The target was a nucleoside deaminase from Pseudomonadota.

Target sequence: MLSVLVHKGQIIGRGHNQRIQSGSVIRHGETDCLERAGRLPAEVYAESTLYTTLSPCIMCSGTVLLYKIPRVVISENLNFTGEEELLKSRGVDVMVINDIETIAMMRSFIQENPTIWHEDIGERSVDEEGSGPPLYS

Starting minibinder: MDIFEEAREILEKFEDDEDAVEEILYAFADEILRRRRENAGDPDAPREAARDLVILLTLLEAEEFF

Modelled complex:
Amino acid sequence: MLSVLVHKGQIIGRGHNQRIQSGSVIRHGETDCLERAGRLPAEVYAESTLYTTLSPCIMCSGTVLLYKIPRVVISENLNFTGEEELLKSRGVDVMVINDIETIAMMRSFIQENPTIWHEDIGERSVDEEGSGPPLYS
Amino acid sequence: MDIFEEAREILEKFEDDEDAVEEILYAFADEILRRRRENAGDPDAPREAARDLVILLTLLEAEEFF
């Protein structure tokens, strides 16, 4: 999962899921992106857009709300739907693209890495369930 | 410019050099954002740029960063 934070047309943060690379359970693409963007004044977040490959989970949605980021662009939400309705209810502008190729690429990742995927979204391992919803094929 | 075909060619050509791939693809991301700002009067430009950017990020994710 990858994210970028954009302010006035400039990428000011970029991040990716750190579960494998550093064993982090907190740094999803979104939270890693905000961490790597660094310490910023409140008005910078309030003028920014977060672009992310996956629908933000409750943890990542909380950081969007805490910092009052007004816009989130999500690549696809069919393999996982996070807290998009919470974000919308709090006035965040949420755009979901759902391009067929990005859905297929994410499905392939889940099928190749089911344990990492289920751990990252707080679910039990693959022996209870296959990767991804069945409607994606 | 077909950013996705160029991005795929770069990923294929430089697949063993993660730093080069990352920097080149983020340069494409900067170009997408620059074109969106240049086309601010086009009502389709925000969604087109958003689509291009998240597709590019997904290509990066599939190749290098998960």

All structures and effects on binding described here were computed, and none was measured in an experiment.

## Design 1

Leu33→His + Arg37→Trp + Val54→His was predicted to impair binding severely. In the starting binder, Leu33 lay against target Val6, Gly9 and Ile11, Arg37 against Gly9, and Val54 against Tyr51, Ser75 and Ile97. The mutant could not be placed reliably, perhaps because polar histidines suited those largely greasy patches poorly.

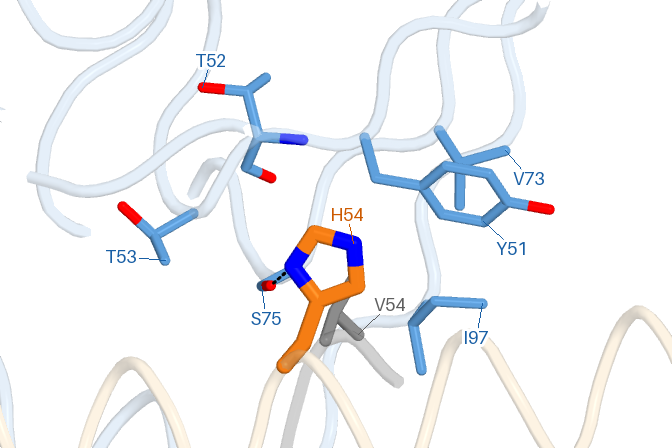
Val54→His, with the old side chain gray, the new one orange, and target residues, including Tyr51, Ser75 and Ile97, blue. Here and below, any dashes link polar atoms that lie close in one sampled model; only those that persist from model to model count as bonds in the text.

## Design 2

Glu61→Gln + Phe66→Val was predicted to improve binding and became the parent sequence. Like the glutamate, binder Gln61 hydrogen-bonded to target Thr53 and the Met1 backbone, although it no longer touched Met106. Binder position 66 went from marginal contact to nothing steady. Keeping the hydrogen bonds without burying a charge may have helped, but neither mutation was tested alone.

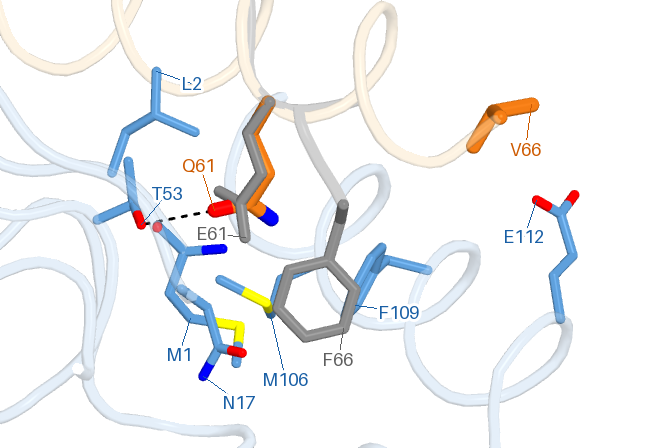
Glu61→Gln + Phe66→Val, with target Met1, Leu2, Thr53 and Met106.

## Design 3

Phe4→Trp + Arg37→Leu + Leu53→Ala impaired predicted binding. The binder's larger Trp4 reached target Glu101, Thr102 and Met105, and its Ala53 still met Tyr51. However, Leu37 lost the arginine's hydrogen bond to the target Gly9 backbone, and binder Ile55 left Asp99 and Thr102. Those losses may have outweighed the tryptophan's gains.

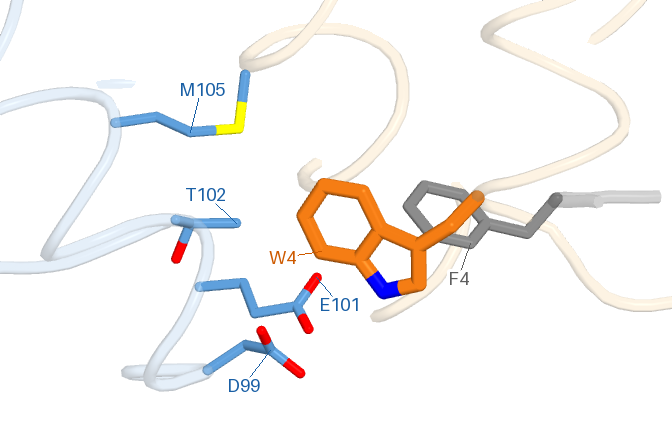
Phe4→Trp beside target Asp99, Glu101, Thr102 and Met105.

## Design 4

Tyr26→Gln + Arg37→Gln + Val66→Tyr left predicted binding about the same, so the parent sequence stayed. Binder position 26 traded packing against target Val4 and Arg14 for hydrogen bonds to Gly9, Gln10 and Ile11. Tyr66 found target Phe109, while Gln37 let go of Gly9. The gains and losses apparently balanced.

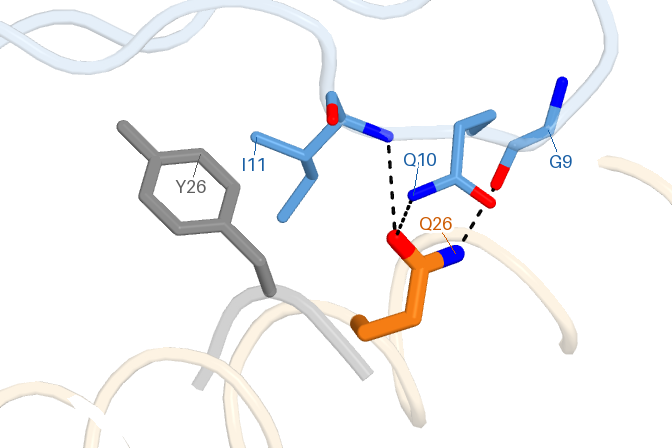
Tyr26→Gln near target Gly9, Gln10 and Ile11, with the old binder laid onto the new pose.

## Design 5

With Phe4→Tyr + Arg51→Tyr + Leu53→Phe, predicted binding was sharply impaired, and no trustworthy complex emerged. Binder Arg51 had rested on target Ile97 and formed a salt bridge with Asp99, which tyrosine cannot replace. Phe53 may also have crowded target Tyr51. Binder Phe4 had only grazed Glu101.

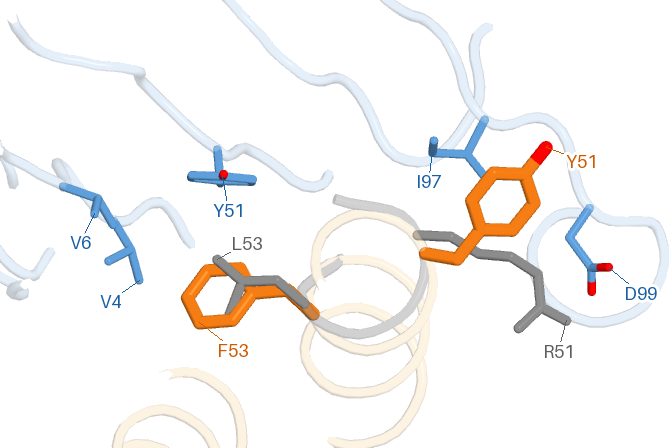
Leu53→Phe + Arg51→Tyr, with target Tyr51, Ile97 and Asp99.

## Design 6

Arg51→Val + Leu57→Glu + Leu59→Ile was predicted to impair binding greatly, leaving the binder's placement uncertain. Valine removed the charge that paired with target Asp99, and glutamate put a charge where Leu57 had covered target Val4 and Tyr51. Either seemed a likelier cause than the conservative swap beside target Met105.

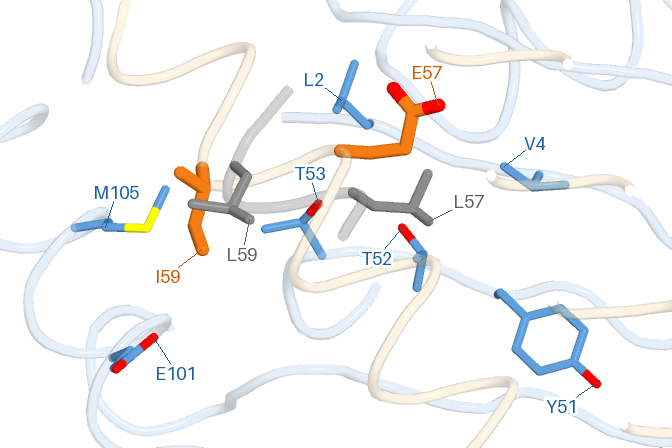
Leu57→Glu + Leu59→Ile, with target Val4, Tyr51 and Met105.

## Design 7

Leu33→Val + Ile55→Met + Phe65→Arg was predicted to impair binding. The shorter Val33 kept target Val6 and Gly9 but no longer reached Ile11. Met55 added target Glu101, and Arg65 gained a salt bridge to Glu112 and a hydrogen bond to Asn113. Polar contacts from a terminal loop may have been poor compensation for lost hydrophobic packing.

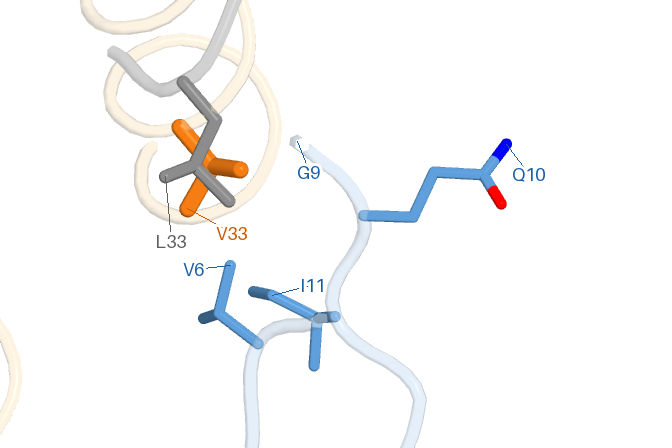
Leu33→Val beside target Val6, Gly9, Gln10 and Ile11.

## Design 8

Leu53→Thr + Leu60→Ile + Gln61→Phe strongly impaired modelled binding. Thr53 and Ile60 kept their respective target partners, Tyr51 and Leu2. Phe61 added packing against target Met106 and Phe109 but gave up the hydrogen bonds to Met1 and Thr53. Covering those polar groups without satisfying them could have been costly, as could the more polar threonine.

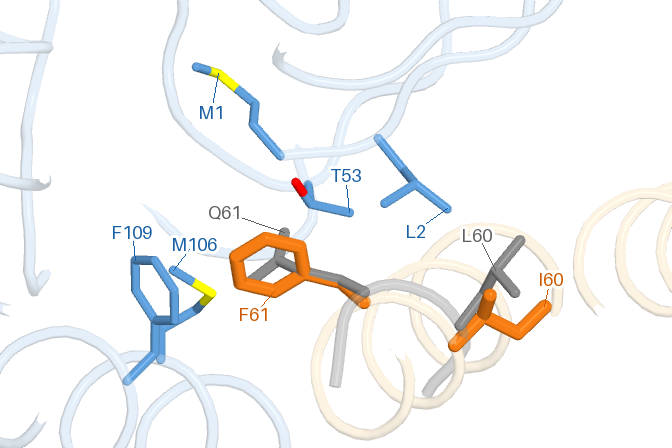
Gln61→Phe + Leu60→Ile, with target Met1, Leu2, Thr53 and Phe109.

## Design 9

For Arg8→Asn + Tyr26→Asp + Phe65→Glu, the prediction was heavily impaired binding. Asp26 formed a salt bridge with target Arg14 but lost the tyrosine's packing against Val4, and binder Leu33 slipped off Gly9 and Ile11. Glu65 touched target Phe109, while binder position 8 had no steady partner either way. The new charge pair seemingly could not replace the lost packing.

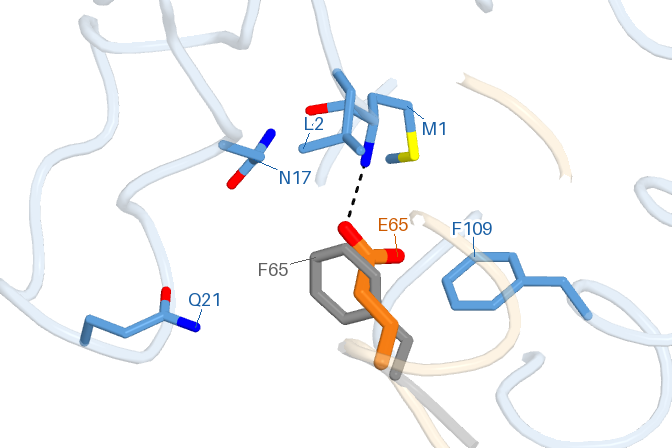
Phe65→Glu, with target Leu2, Asn17, Gln21 and Phe109.

## Design 10

Leu53→Tyr + Phe65→Tyr was predicted to impair binding drastically and gave no dependable pose. Binder Leu53 had leaned on target Tyr51, whereas Phe65 had only skimmed the surface. Together with design 5, this suggested that an aromatic ring was too bulky at position 53, although neither design isolated it.

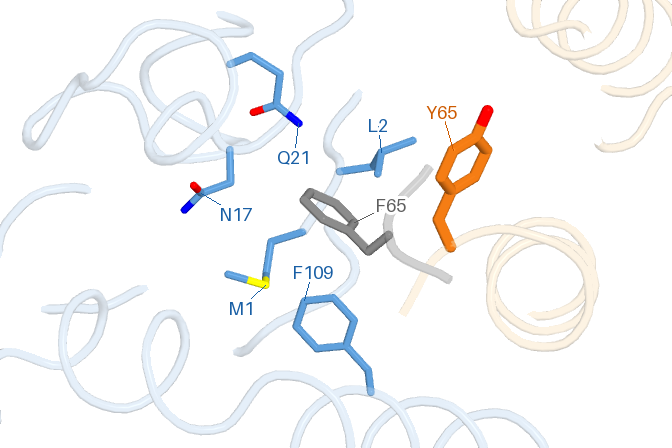
Phe65→Tyr near target Leu2, Asn17, Gln21 and Phe109, with the variant laid onto the earlier design's pose.

## Design 11

Leu57→Phe + Leu60→Ala made little difference to predicted binding and was not kept. Phe57 held on to target Val4 and exchanged Tyr51 for Leu2, which the small Ala60 now hardly reached. Binder Leu25 also met Leu2, so other hydrophobic side chains may have filled in for the missing leucine.

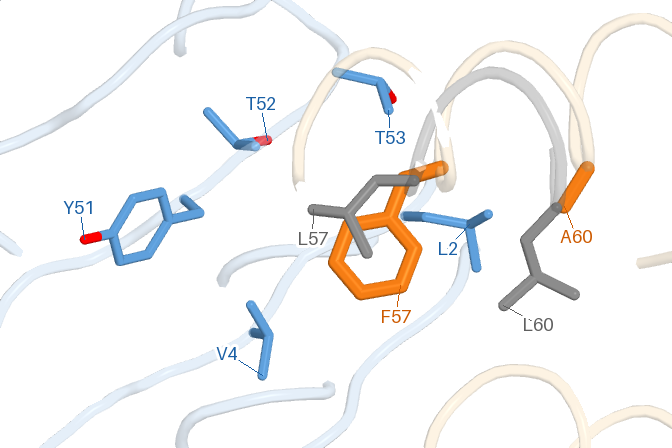
Leu57→Phe + Leu60→Ala, with target Leu2, Val4 and Tyr51.

## Design 12

Leu57→Gly + Leu59→Tyr severely impaired predicted binding, and the complex could not be modelled with confidence. Glycine removed the side chain covering target Val4 and Tyr51, and it also tends to destabilize helices. The bulky tyrosine, replacing a leucine that lay against target Met105, may have contributed too.

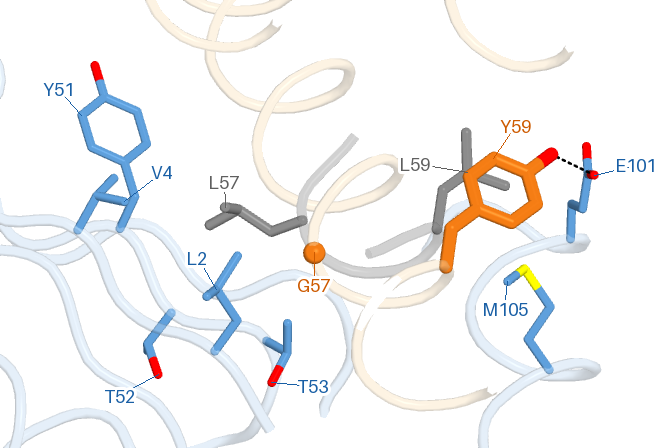
Leu57→Gly + Leu59→Tyr, with target Val4, Tyr51 and Met105.

## Design 13

Glu18→Pro + Leu53→Val + Phe65→Asn was predicted to improve binding and became the new parent sequence. Asn65 replaced the phenylalanine's glancing contacts with a hydrogen bond to target Asn113, and the compact Val53 stayed against Tyr51. Binder position 18 remained without a steady partner, while Asp30 gained a hydrogen bond to the target Ile11 backbone. The new bonds may have helped, though binder Arg37 lost its own to Gly9.

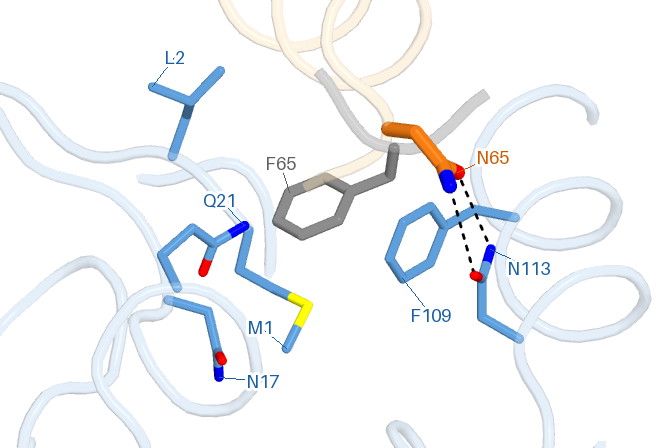
Phe65→Asn, with target Asn17, Gln21, Phe109 and Asn113.

## Design 14

Arg37→Tyr + Leu59→Ala impaired computed binding. Tyr37 lay against target Lys8 and Gly9, as the arginine had, but Ala59 scarcely reached the leucine's partner, Met105. Binder Val54 also lost target Tyr51, and Arg8 lost a salt bridge to Glu101. Other contacts appeared, so the cause was unclear.

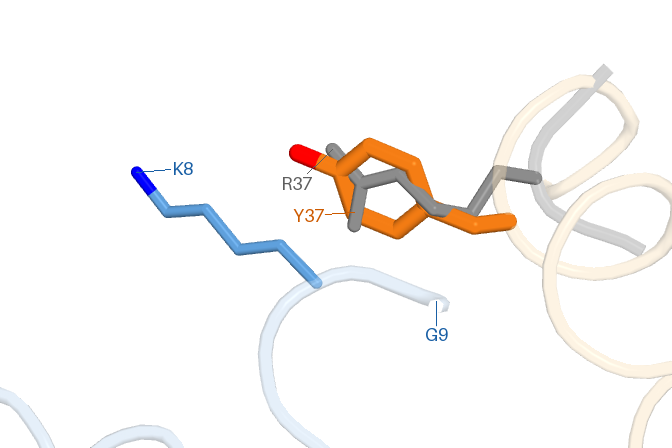
Arg37→Tyr beside target Lys8 and Gly9.

## Design 15

Phe4→Ile + Glu23→Lys + Arg37→Lys was predicted to impair binding. Each mutation gave something up: Ile4 lost target Asp99 and Glu101, Lys23 lost the salt bridge to target Arg14, and Lys37 only brushed target Lys8 and Gly9. Reversing the charge near Arg14 may also have introduced repulsion.

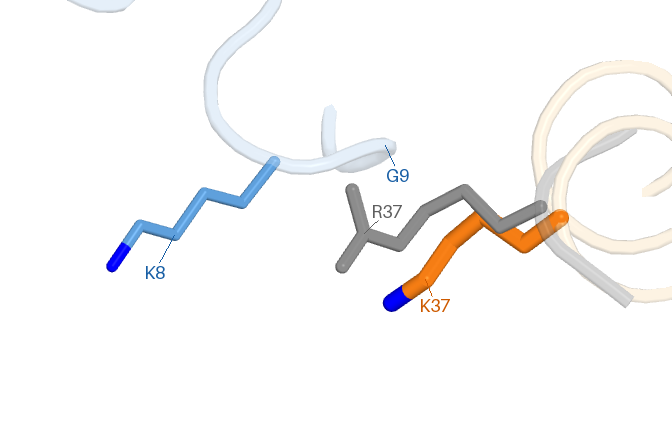
Arg37→Lys beside target Lys8 and Gly9.

## Design 16

Asp30→Tyr + Thr58→Trp + Gln61→Met impaired predicted binding by a wide margin. Tyr30 and Trp58 kept hydrogen bonds to target Ile11 and Ser75, respectively, and broadened their packing. Met61, however, lost the hydrogen bond to target Thr53, echoing design 8. That loss, or strain from fitting tryptophan into a threonine's space, may have outweighed the extra contacts.

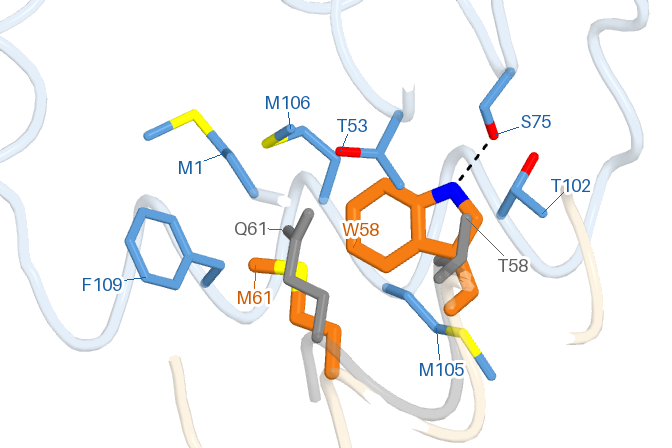
Thr58→Trp + Gln61→Met, with target Thr53, Ser75, Met106 and Phe109.

## Design 17

Val21→Ala + Arg37→Tyr + Pro46→Gln improved predicted binding and was carried forward as the parent sequence. Tyr37 stayed against target Lys8 and Gly9, binder Arg34 gained a backbone hydrogen bond with Gly9, and binder Arg36 bonded to target Tyr51. Positions 21 and 46 had no steady target contact before or after. Since Tyr37 also appeared in the weaker design 14, they may have helped indirectly, by adjusting the binder's helices.

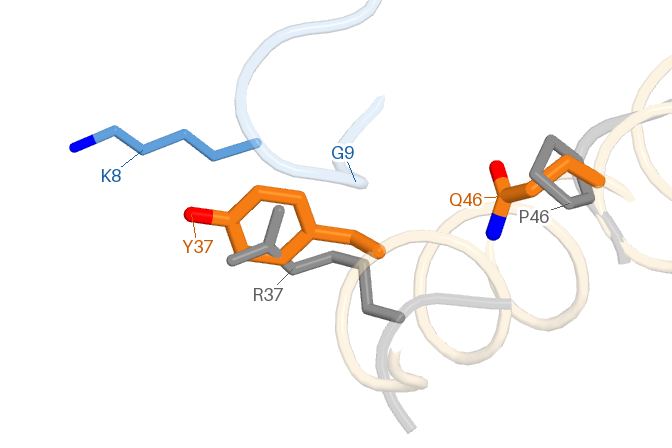
Arg37→Tyr + Pro46→Gln, with target Lys8 and Gly9.

## Design 18

Asp30→Asn + Leu59→Trp + Leu60→Phe was predicted to impair binding. Asn30 added hydrogen bonds to target Gly9 and Gln10, Trp59 stayed on Met105, and Phe60 made fuller contact with Leu2. Meanwhile, binder Leu57 lost packing against target Leu2, as did Gln61 against Thr53. The larger rings may have displaced their neighbours.

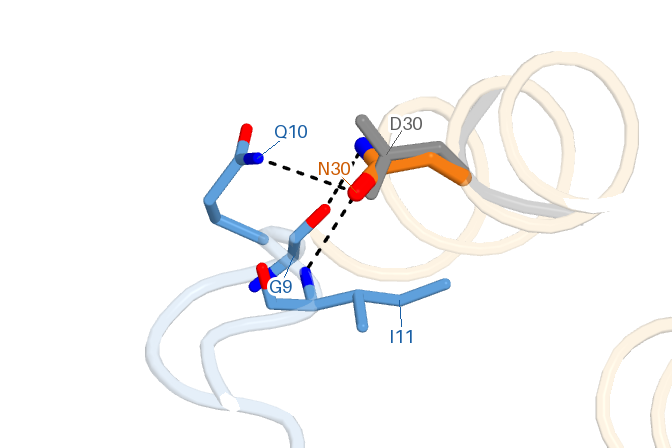
Asp30→Asn beside target Gly9, Gln10 and Ile11.

## Design 19

After Asp2→Ser + Leu59→Ala, predicted binding was essentially unchanged, and the parent sequence stayed. Binder position 2 had no steady contact in either form. Ala59 largely withdrew from target Met105, but binder Phe4 reached it instead. The same exchange occurred in design 14, so the alanine's cost, if any, seemed to depend on the surrounding sequence.

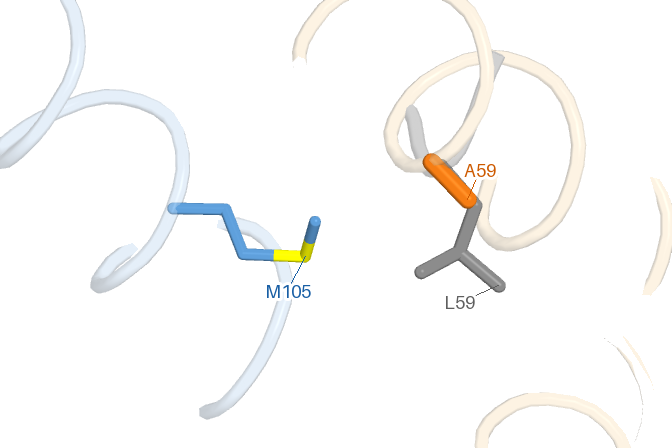
Leu59→Ala beside target Met105.

## What the predictions favored

Design 17 was the best overall and was predicted to bind far better than the starting binder. It carried Glu18→Pro + Val21→Ala + Arg37→Tyr + Pro46→Gln + Leu53→Val + Glu61→Gln + Phe65→Asn + Phe66→Val, accumulated from designs 2, 13 and 17.

Final sequence: MDIFEEAREILEKFEDDPDAAEEILYAFADEILRRRYENAGDPDAQREAARDVVILLTLLQAEENV

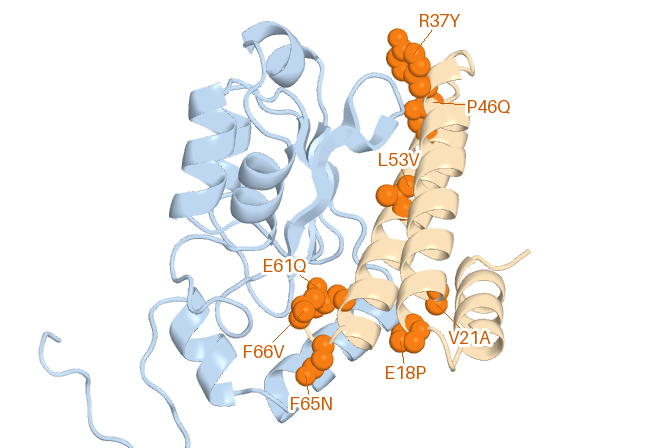
The final complex, with the target pale blue, the binder pale orange, and side chains that differ from the start as orange spheres.

Because mutations always came in groups, the preferences at single positions remained inferences. The predictions favored hydrophobic cover over the target's strands, with binder Tyr26, Leu33, Val53, Val54 and Leu57 spread across target Leu2, Val4, Val6, Ile11 and Tyr51. Position 53 did best with valine or leucine, while 57 accepted leucine or, alongside a smaller residue at 60, phenylalanine.

Around that patch, the best models used well-matched polar groups. Binder Gln61 hydrogen-bonded to target Thr53, Thr58 to Ser75, and Asp30 to the Ile11 backbone. The binder's acidic Glu22 and Glu23 paired with target Arg14, and its Arg51 with target Asp99.

The predictions disfavored designs with aromatic rings at binder position 53, histidines at 33 and 54, charge or glycine at 57, tryptophan at 58, or a nonpolar residue at 61, as well as those that gave up Glu23 or Arg51. Larger side chains often added contacts without improving predicted binding. The favored binder kept its hydrophobic residues closely fitted and the target's polar groups paired.